# Shaping a nanobody against a Lysinibacillus DUF3908 protein

The target is a DUF3908 domain-containing protein from Lysinibacillus, and the sequence used here may be one domain of it. The binding site brings together helices and loops near its N-terminus, a loop further along the chain and a helix near its C-terminus.

Target: MEYSNFKQSVYDGVLDNRGTLNRIIKYVDELLKEDIIAFYAKNLLNQNQTELFYFSSKGIYRVLVNGDSFICHFNNSEIVTKQIQIPQYSNEEHYLKVTFANGESIELNNVEDSNEDWQNEYSRFLKELYLVI

Starting nanobody (VHH): QVQLQESGGGLVQAGGSLRLSCAASGSTSSIYAVGWYRQAPGKEREQVAGIFNNGGTYYADSVKGRFTISRDNDTVYLQMNSLKPEDTAVYYCAAHEVSKSDPFKYTSYWGQGTQVTVSS

Every structure and binding outcome here is computed, and none is measured. Numbering is sequential along each chain and follows no antibody scheme. Each candidate carries one mutation in the binder and is compared with the parent, the best design so far.

## 1. p.Pro103Gln

Binder Pro103, in CDR3, rests against target Leu44, Trp118 and Tyr122. What happens with glutamine there?

Result: The modelled interface deteriorates sharply, and proline stays. The candidate cannot be placed reliably on the target. A flexible, polar side chain probably suits this hydrophobic patch poorly, and the loop loses proline's backbone restraint.

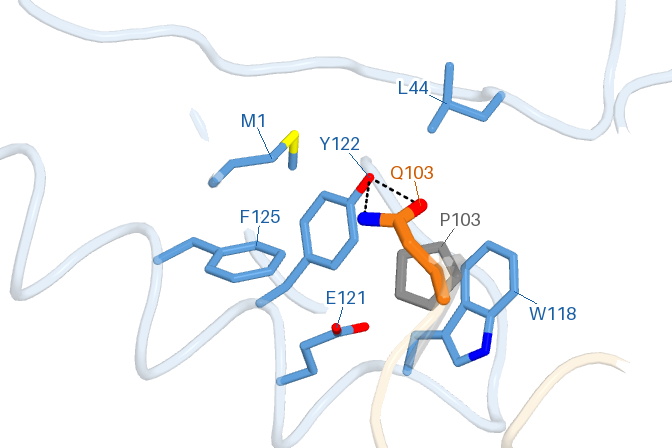
The p.Pro103Gln site, with the old side chain gray, the new one orange and target residues, including Leu44, Trp118 and Tyr122, blue. In every panel, a dashed line is a polar contact in that particular model; the text counts only contacts that most of the models share.

## 2. p.Tyr106Val

In CDR3, Tyr106 lies against target Ser9, Asp12 and Val14 and hydrogen-bonds to Asp12. How does valine compare?

Result: Computed binding goes down steeply, so the parent stands. No dependable pose emerges, but valine presumably lacks the ring's reach, and its side chain cannot hydrogen-bond.

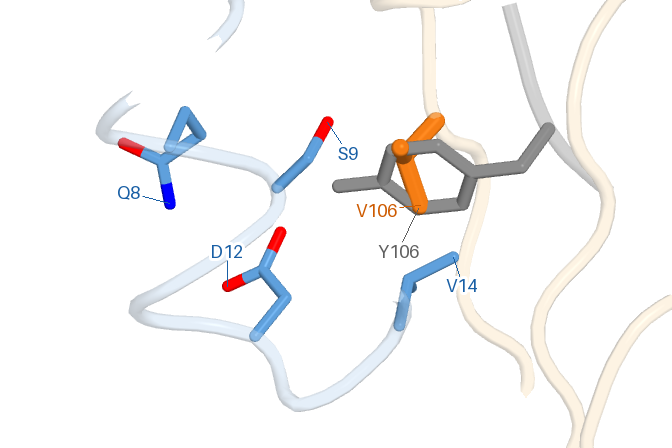
The p.Tyr106Val site with target Gln8, Ser9, Asp12 and Val14.

## 3. p.Asp102Glu

Asp102 of CDR3 touches target Glu121, putting two negative charges close together. What does the longer glutamate do?

Result: The predicted effect is neutral, and aspartate remains. Glu102 only grazes target Trp118 and Glu121, while other contacts come and go. Keeping the charge may leave the electrostatics much as they were.

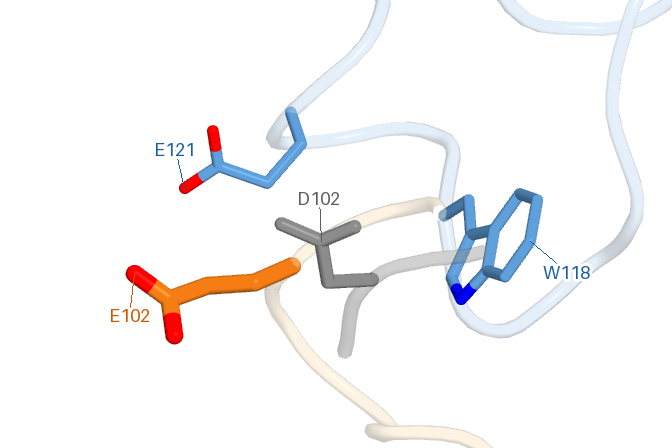
The p.Asp102Glu site beside target Trp118 and Glu121.

## 4. p.Tyr106Gln

Binder Tyr106 offers both packing against target Ser9, Asp12 and Val14 and a hydrogen bond to Asp12. What if it becomes glutamine, which can also hydrogen-bond?

Result: This candidate is expected to be a far weaker binder and is dropped. Its pose is uncertain. Together with valine, it suggests that neither polarity nor a small hydrophobic group replaces the aromatic ring.

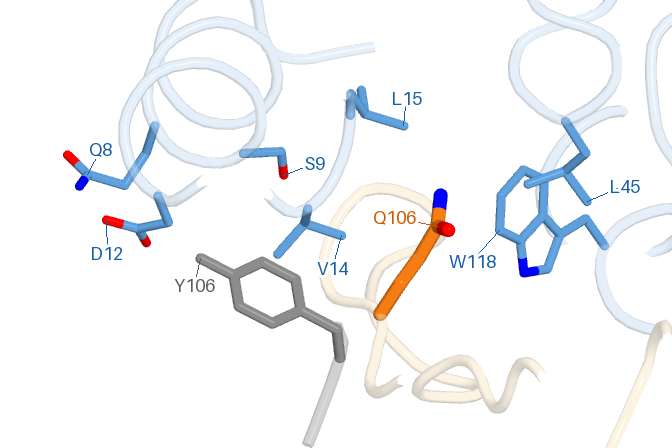
The p.Tyr106Gln site amid target residues including Ser9, Asp12 and Val14.

## 5. p.Phe52Lys

Phe52, in CDR2, leans on target Leu15 and Asp16. How does a positively charged lysine fare?

Result: The predicted effect is strongly negative, and phenylalanine is retained. The model settles on no convincing arrangement. Any attraction to target Asp16 apparently fails to repay the loss of the ring's packing.

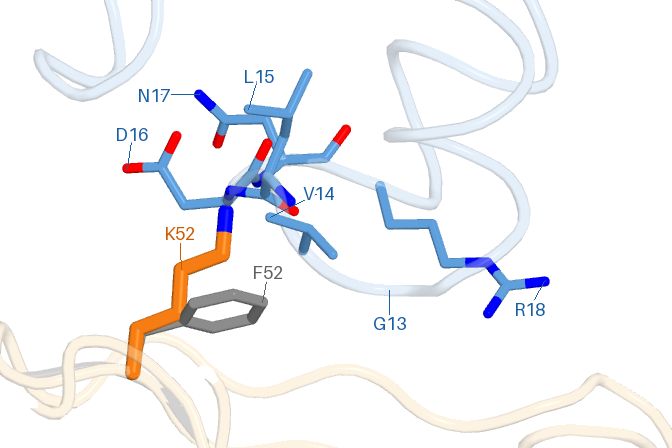
The p.Phe52Lys candidate laid onto the parent's pose, with target Gly13 through Arg18.

## 6. p.Pro103Lys

Target Leu44, Trp118 and Tyr122 meet binder Pro103. What follows from putting lysine in this CDR3 position?

Result: Computed binding goes far down, leaving the parent in place. As with glutamine, there is no trustworthy pose. Placing a charge among hydrophobic groups and loosening the loop are both plausible costs.

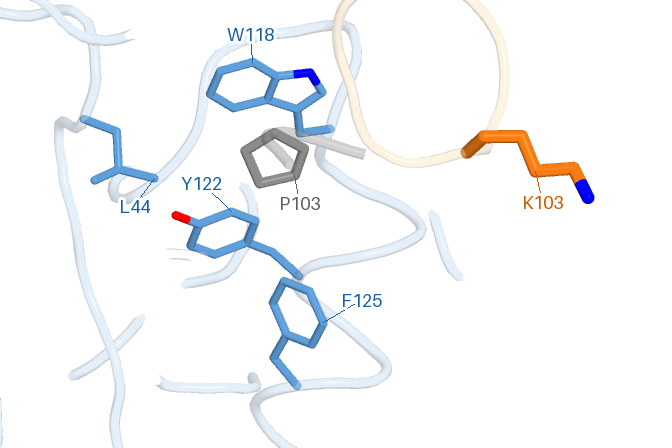
The p.Pro103Lys candidate laid onto the parent's pose, with target Leu44, Trp118, Tyr122 and Phe125.

## 7. p.Tyr58Asn

Tyr58 of CDR2 lies against target Arg18 and Gly19. What comes of the smaller asparagine?

Result: The modelled interface deteriorates, so tyrosine stays. Asn58 hydrogen-bonds to the backbone of target Gly13 and Leu15, while CDR3 loses packing against target Leu44, Asp117 and Glu121. The new bonds seem worth less than a broad ring against the arginine.

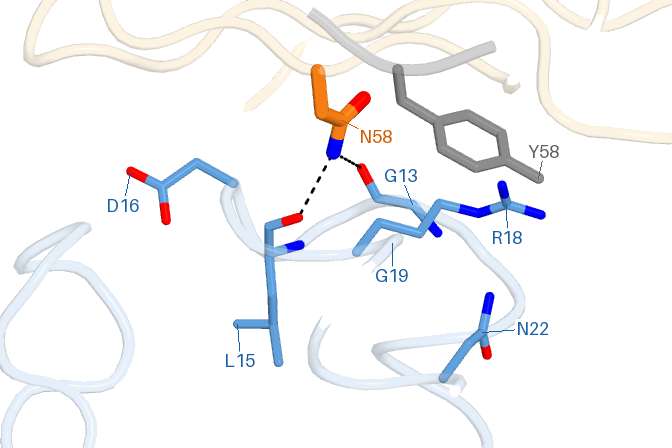
The p.Tyr58Asn site with target residues including Gly13, Leu15, Arg18 and Gly19.

## 8. p.Lys100Arg

Lys100, in CDR3, contacts target Asp117. Does the choice between lysine and arginine matter?

Result: Computed binding is about level, and lysine remains. Arg100 merely brushes target Asp117 and Trp118, suggesting that the shape of this positive side chain matters little.

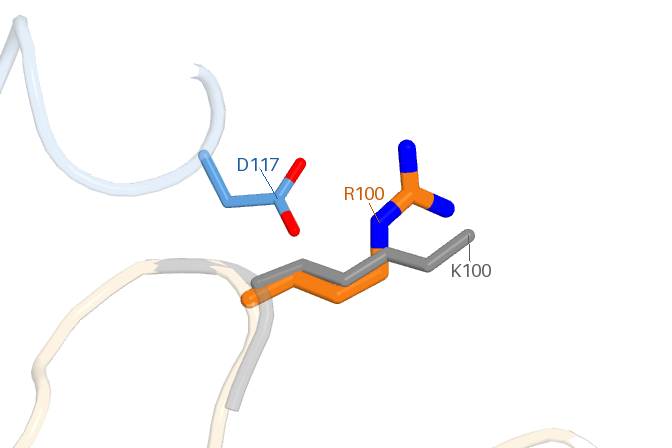
The p.Lys100Arg site beside target Asp117.

## 9. p.Val98Ile

Val98 of CDR3 sits against target Trp118. What does isoleucine's extra carbon change?

Result: The predicted effect is negligible, and the mutation is not kept. Ile98 reaches target Val14 as well as Trp118. There appears to be room for it, but an added contact need not bring an advantage.

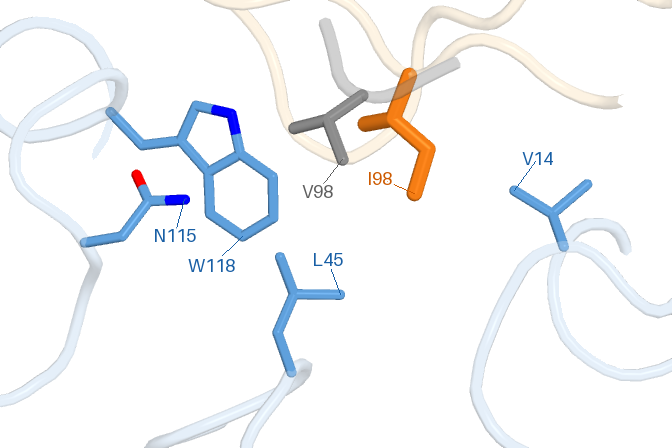
The p.Val98Ile site with target Val14, Leu45, Asn115 and Trp118.

## 10. p.Ser101Thr

Ser101, in CDR3, makes only glancing contact with target Asp117, Trp118 and Glu121. How does threonine compare?

Result: Computed binding goes up, and this candidate becomes the parent. Thr101 touches the same residues just as lightly. Elsewhere, binder Phe52 gains contact with target Val14, and binder Pro103 loses target Leu44. These contacts do not clearly explain the gain.

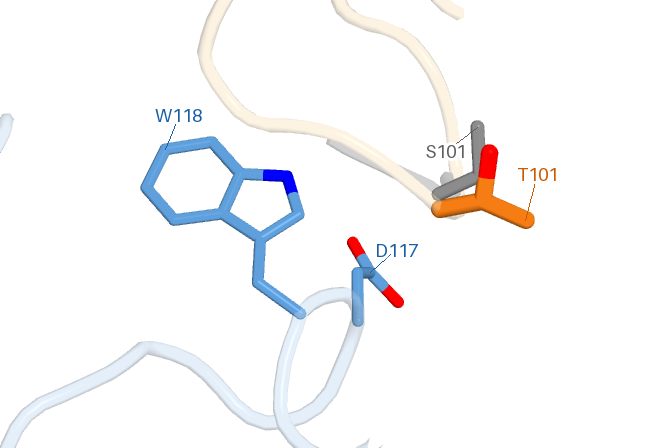
The p.Ser101Thr site beside target Asp117 and Trp118.

## 11. p.Gly56Leu

Gly56 of CDR2 scarcely reaches target Gln47. What happens when it becomes leucine?

Result: The modelled interface improves, and the new parent carries both Leu56 and Thr101. Leu56 rests on target Asp16, and binder Pro103 regains target Leu44. Leucine probably supplies packing surface that glycine, with no side chain, cannot offer.

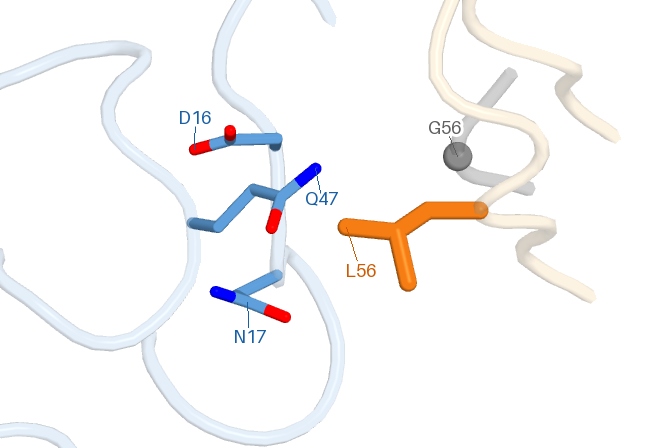
The p.Gly56Leu site with target Asp16, Asn17 and Gln47.

## 12. p.Asp102His

Binder Asp102 still sits against the like-charged target Glu121. What is the effect of histidine, which removes the binder's negative charge there?

Result: The candidate is expected to be a weaker binder and is set aside. His102 hydrogen-bonds to target Glu121 and touches Phe125. Among other shifts, binder Phe52 loses target Val14 and binder Pro103 loses target Leu44. The local chemistry looks favorable, so the cause is unclear, though the ring may disturb the wider fit.

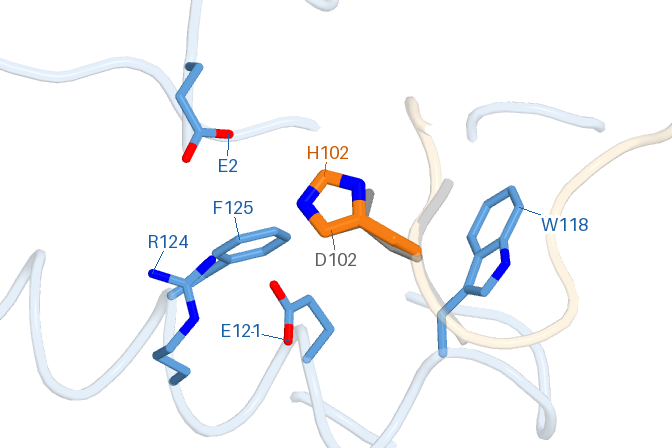
The p.Asp102His site with target residues including Trp118, Glu121 and Phe125.

## 13. p.Phe104Ile

Phe104, in CDR3, nestles among target Met1, Asn5, Phe6 and Leu44. How does isoleucine, also hydrophobic, fare?

Result: The predicted effect is large and negative, so phenylalanine stays. Ile104 touches target Met1, Glu2, Asn5 and Phe6, but neither it nor binder Pro103 packs against target Leu44. New hydrogen bonds elsewhere do not compensate. The flat ring likely spans this patch in a way that a shorter, branched chain cannot.

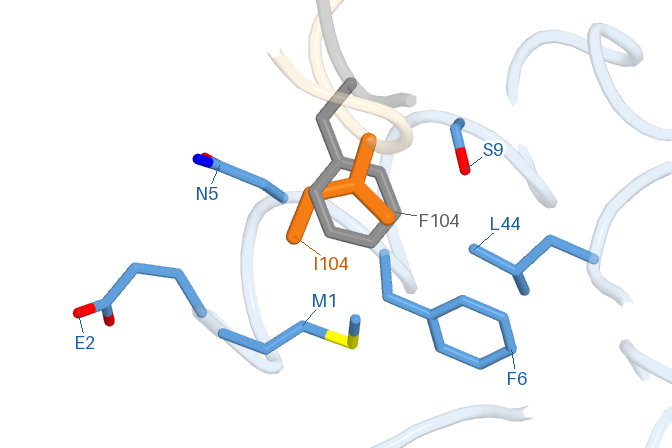
The p.Phe104Ile site with target residues including Met1, Asn5, Phe6 and Leu44.

## 14. p.Phe52Tyr

Phe52 of CDR2 now covers target Val14, Leu15 and Asp16. What does adding a hydroxyl do?

Result: Computed binding goes down, and the parent is unchanged. Tyr52 hydrogen-bonds to the backbone of target Gly13 and Leu15 but gives up packing on Val14. Those bonds may not repay the lost packing and the cost of stripping water from the hydroxyl.

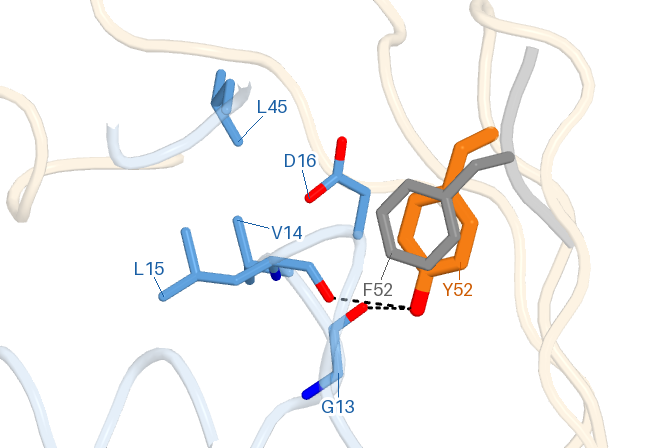
The p.Phe52Tyr site with target Gly13 through Asp16 and Leu45.

## 15. p.Tyr58Asp

In the current parent, Tyr58 of CDR2 rests on target Arg18. What if aspartate, opposite in charge to arginine, takes its place?

Result: The predicted effect is negative, and tyrosine is retained. Asp58 hydrogen-bonds to the arginine's backbone, with no salt bridge seen. As with asparagine, a short polar group seems a poor exchange for ring packing.

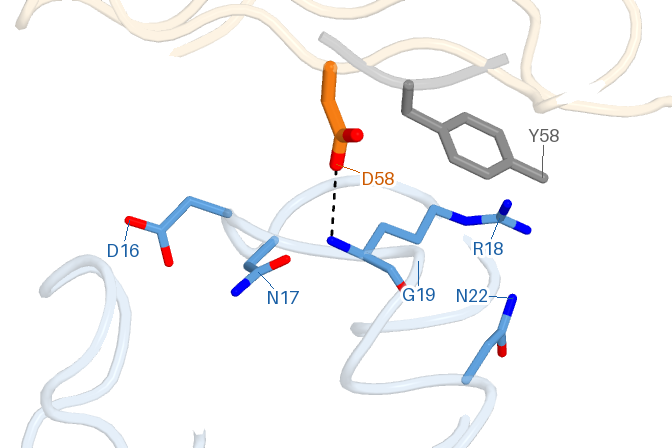
The p.Tyr58Asp site with target Asp16 through Gly19 and Asn22.

## 16. p.Ser99His

Ser99, in CDR3, hydrogen-bonds through its backbone to target Trp118. How does a histidine side chain affect the design?

Result: The modelled interface deteriorates, so serine remains. The backbone bond survives, while binder Pro103 loses target Leu44. That loss also occurs in candidates that fare no worse, so the contacts leave this result unexplained.

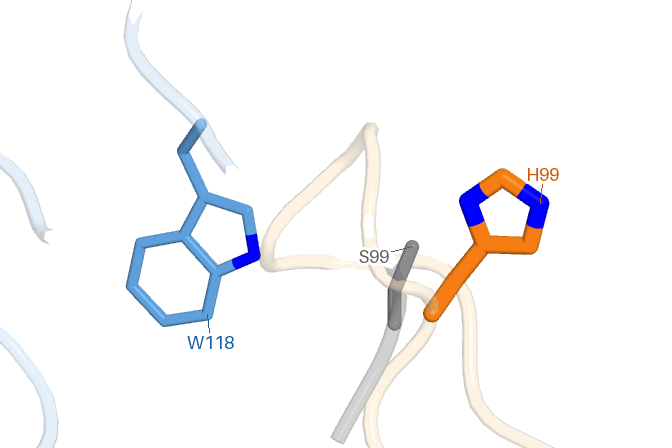
The p.Ser99His site beside target Trp118.

## 17. p.Pro103Leu

Binder Pro103 now contacts target Leu44, Trp118, Tyr122 and Phe125. What does nonpolar leucine do in this part of CDR3?

Result: A much weaker binder is expected, and proline stays. Yet Leu103 keeps those contacts, adds target Met1 and forms a backbone hydrogen bond to target Glu121. Since polar, charged and hydrophobic replacements all fare badly, proline's compact shape or backbone restraint is probably what counts.

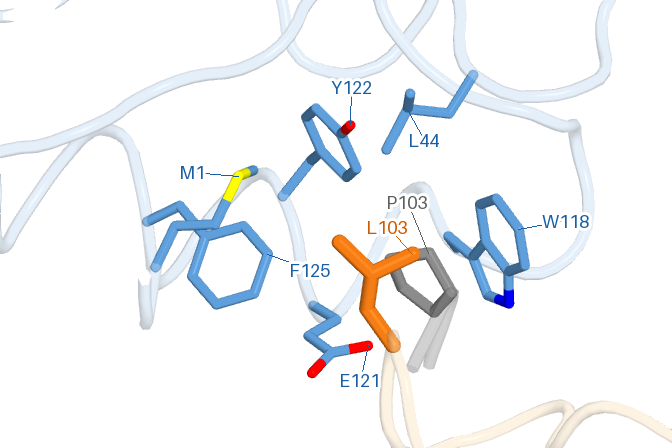
The p.Pro103Leu site with target Met1, Leu44, Trp118, Glu121, Tyr122 and Phe125.

## 18. p.Thr101Lys

Thr101 of CDR3 skims target Asp117, Trp118 and Glu121. What does lysine's positive charge do near these acidic groups?

Result: Computed binding is essentially unchanged, and threonine is kept. Lys101 remains in only faint contact with the same residues, perhaps too exposed to water for its charge to matter.

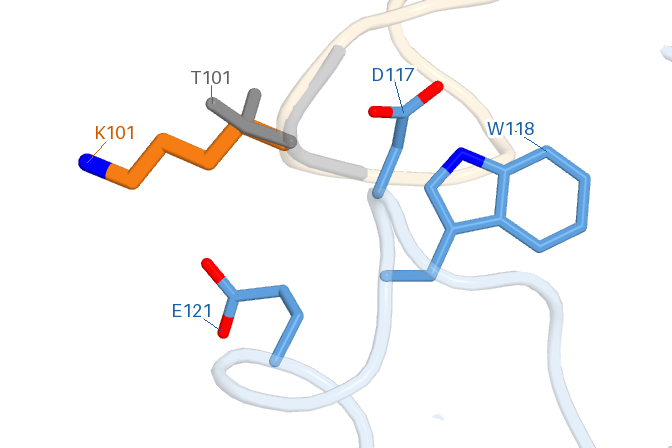
The p.Thr101Lys site with target Asp117, Trp118 and Glu121.

## The final design and what the target wants

The best design overall is p.Gly56Leu + p.Ser101Thr. It is expected to be a much stronger binder than the starting nanobody, although confidence in its modelled interface is moderate.

Final nanobody: QVQLQESGGGLVQAGGSLRLSCAASGSTSSIYAVGWYRQAPGKEREQVAGIFNNGLTYYADSVKGRFTISRDNDTVYLQMNSLKPEDTAVYYCAAHEVSKTDPFKYTSYWGQGTQVTVSS

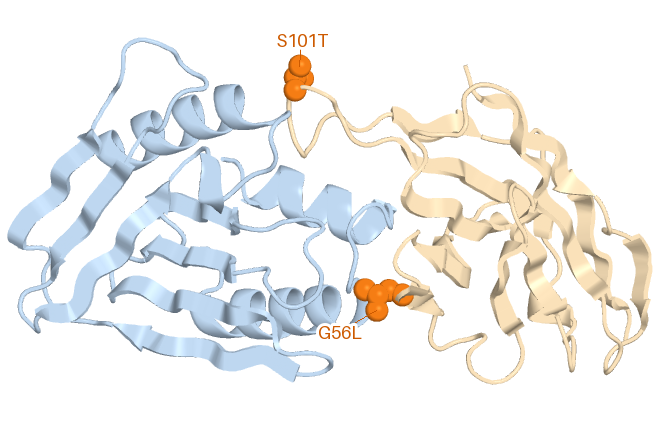
The whole final complex, with the target pale blue, the binder pale orange and the p.Gly56Leu + p.Ser101Thr side chains as orange spheres.

The predictions favor a CDR3 built around rings. Binder Pro103 suits the hydrophobic patch of target Leu44, Trp118, Tyr122 and Phe125. Binder Phe104 spans the target's N-terminal residues and Leu44, and binder Tyr106 combines packing with a hydrogen bond to target Asp12. Every replacement tried at these positions carries a large predicted cost.

In CDR2, the models favor nonpolar Phe52 against the target's Val14 to Asp16 loop, Tyr58 against target Arg18, and leucine over glycine at position 56, beside target Asp16. Elsewhere in CDR3, they prefer threonine to serine at 101, where lysine does about as well as threonine, and they tolerate conservative mutations at 98, 100 and 102. Binder Tyr32, Tyr37 and Gln47 also form modelled hydrogen bonds to the target, but their importance is untested.

The predictions argue against histidine at binder position 99 or 102, lysine or tyrosine at 52, and short polar side chains at 58. On this modelled surface, trading a well-seated ring's packing for new hydrogen bonds or a complementary charge does not pay.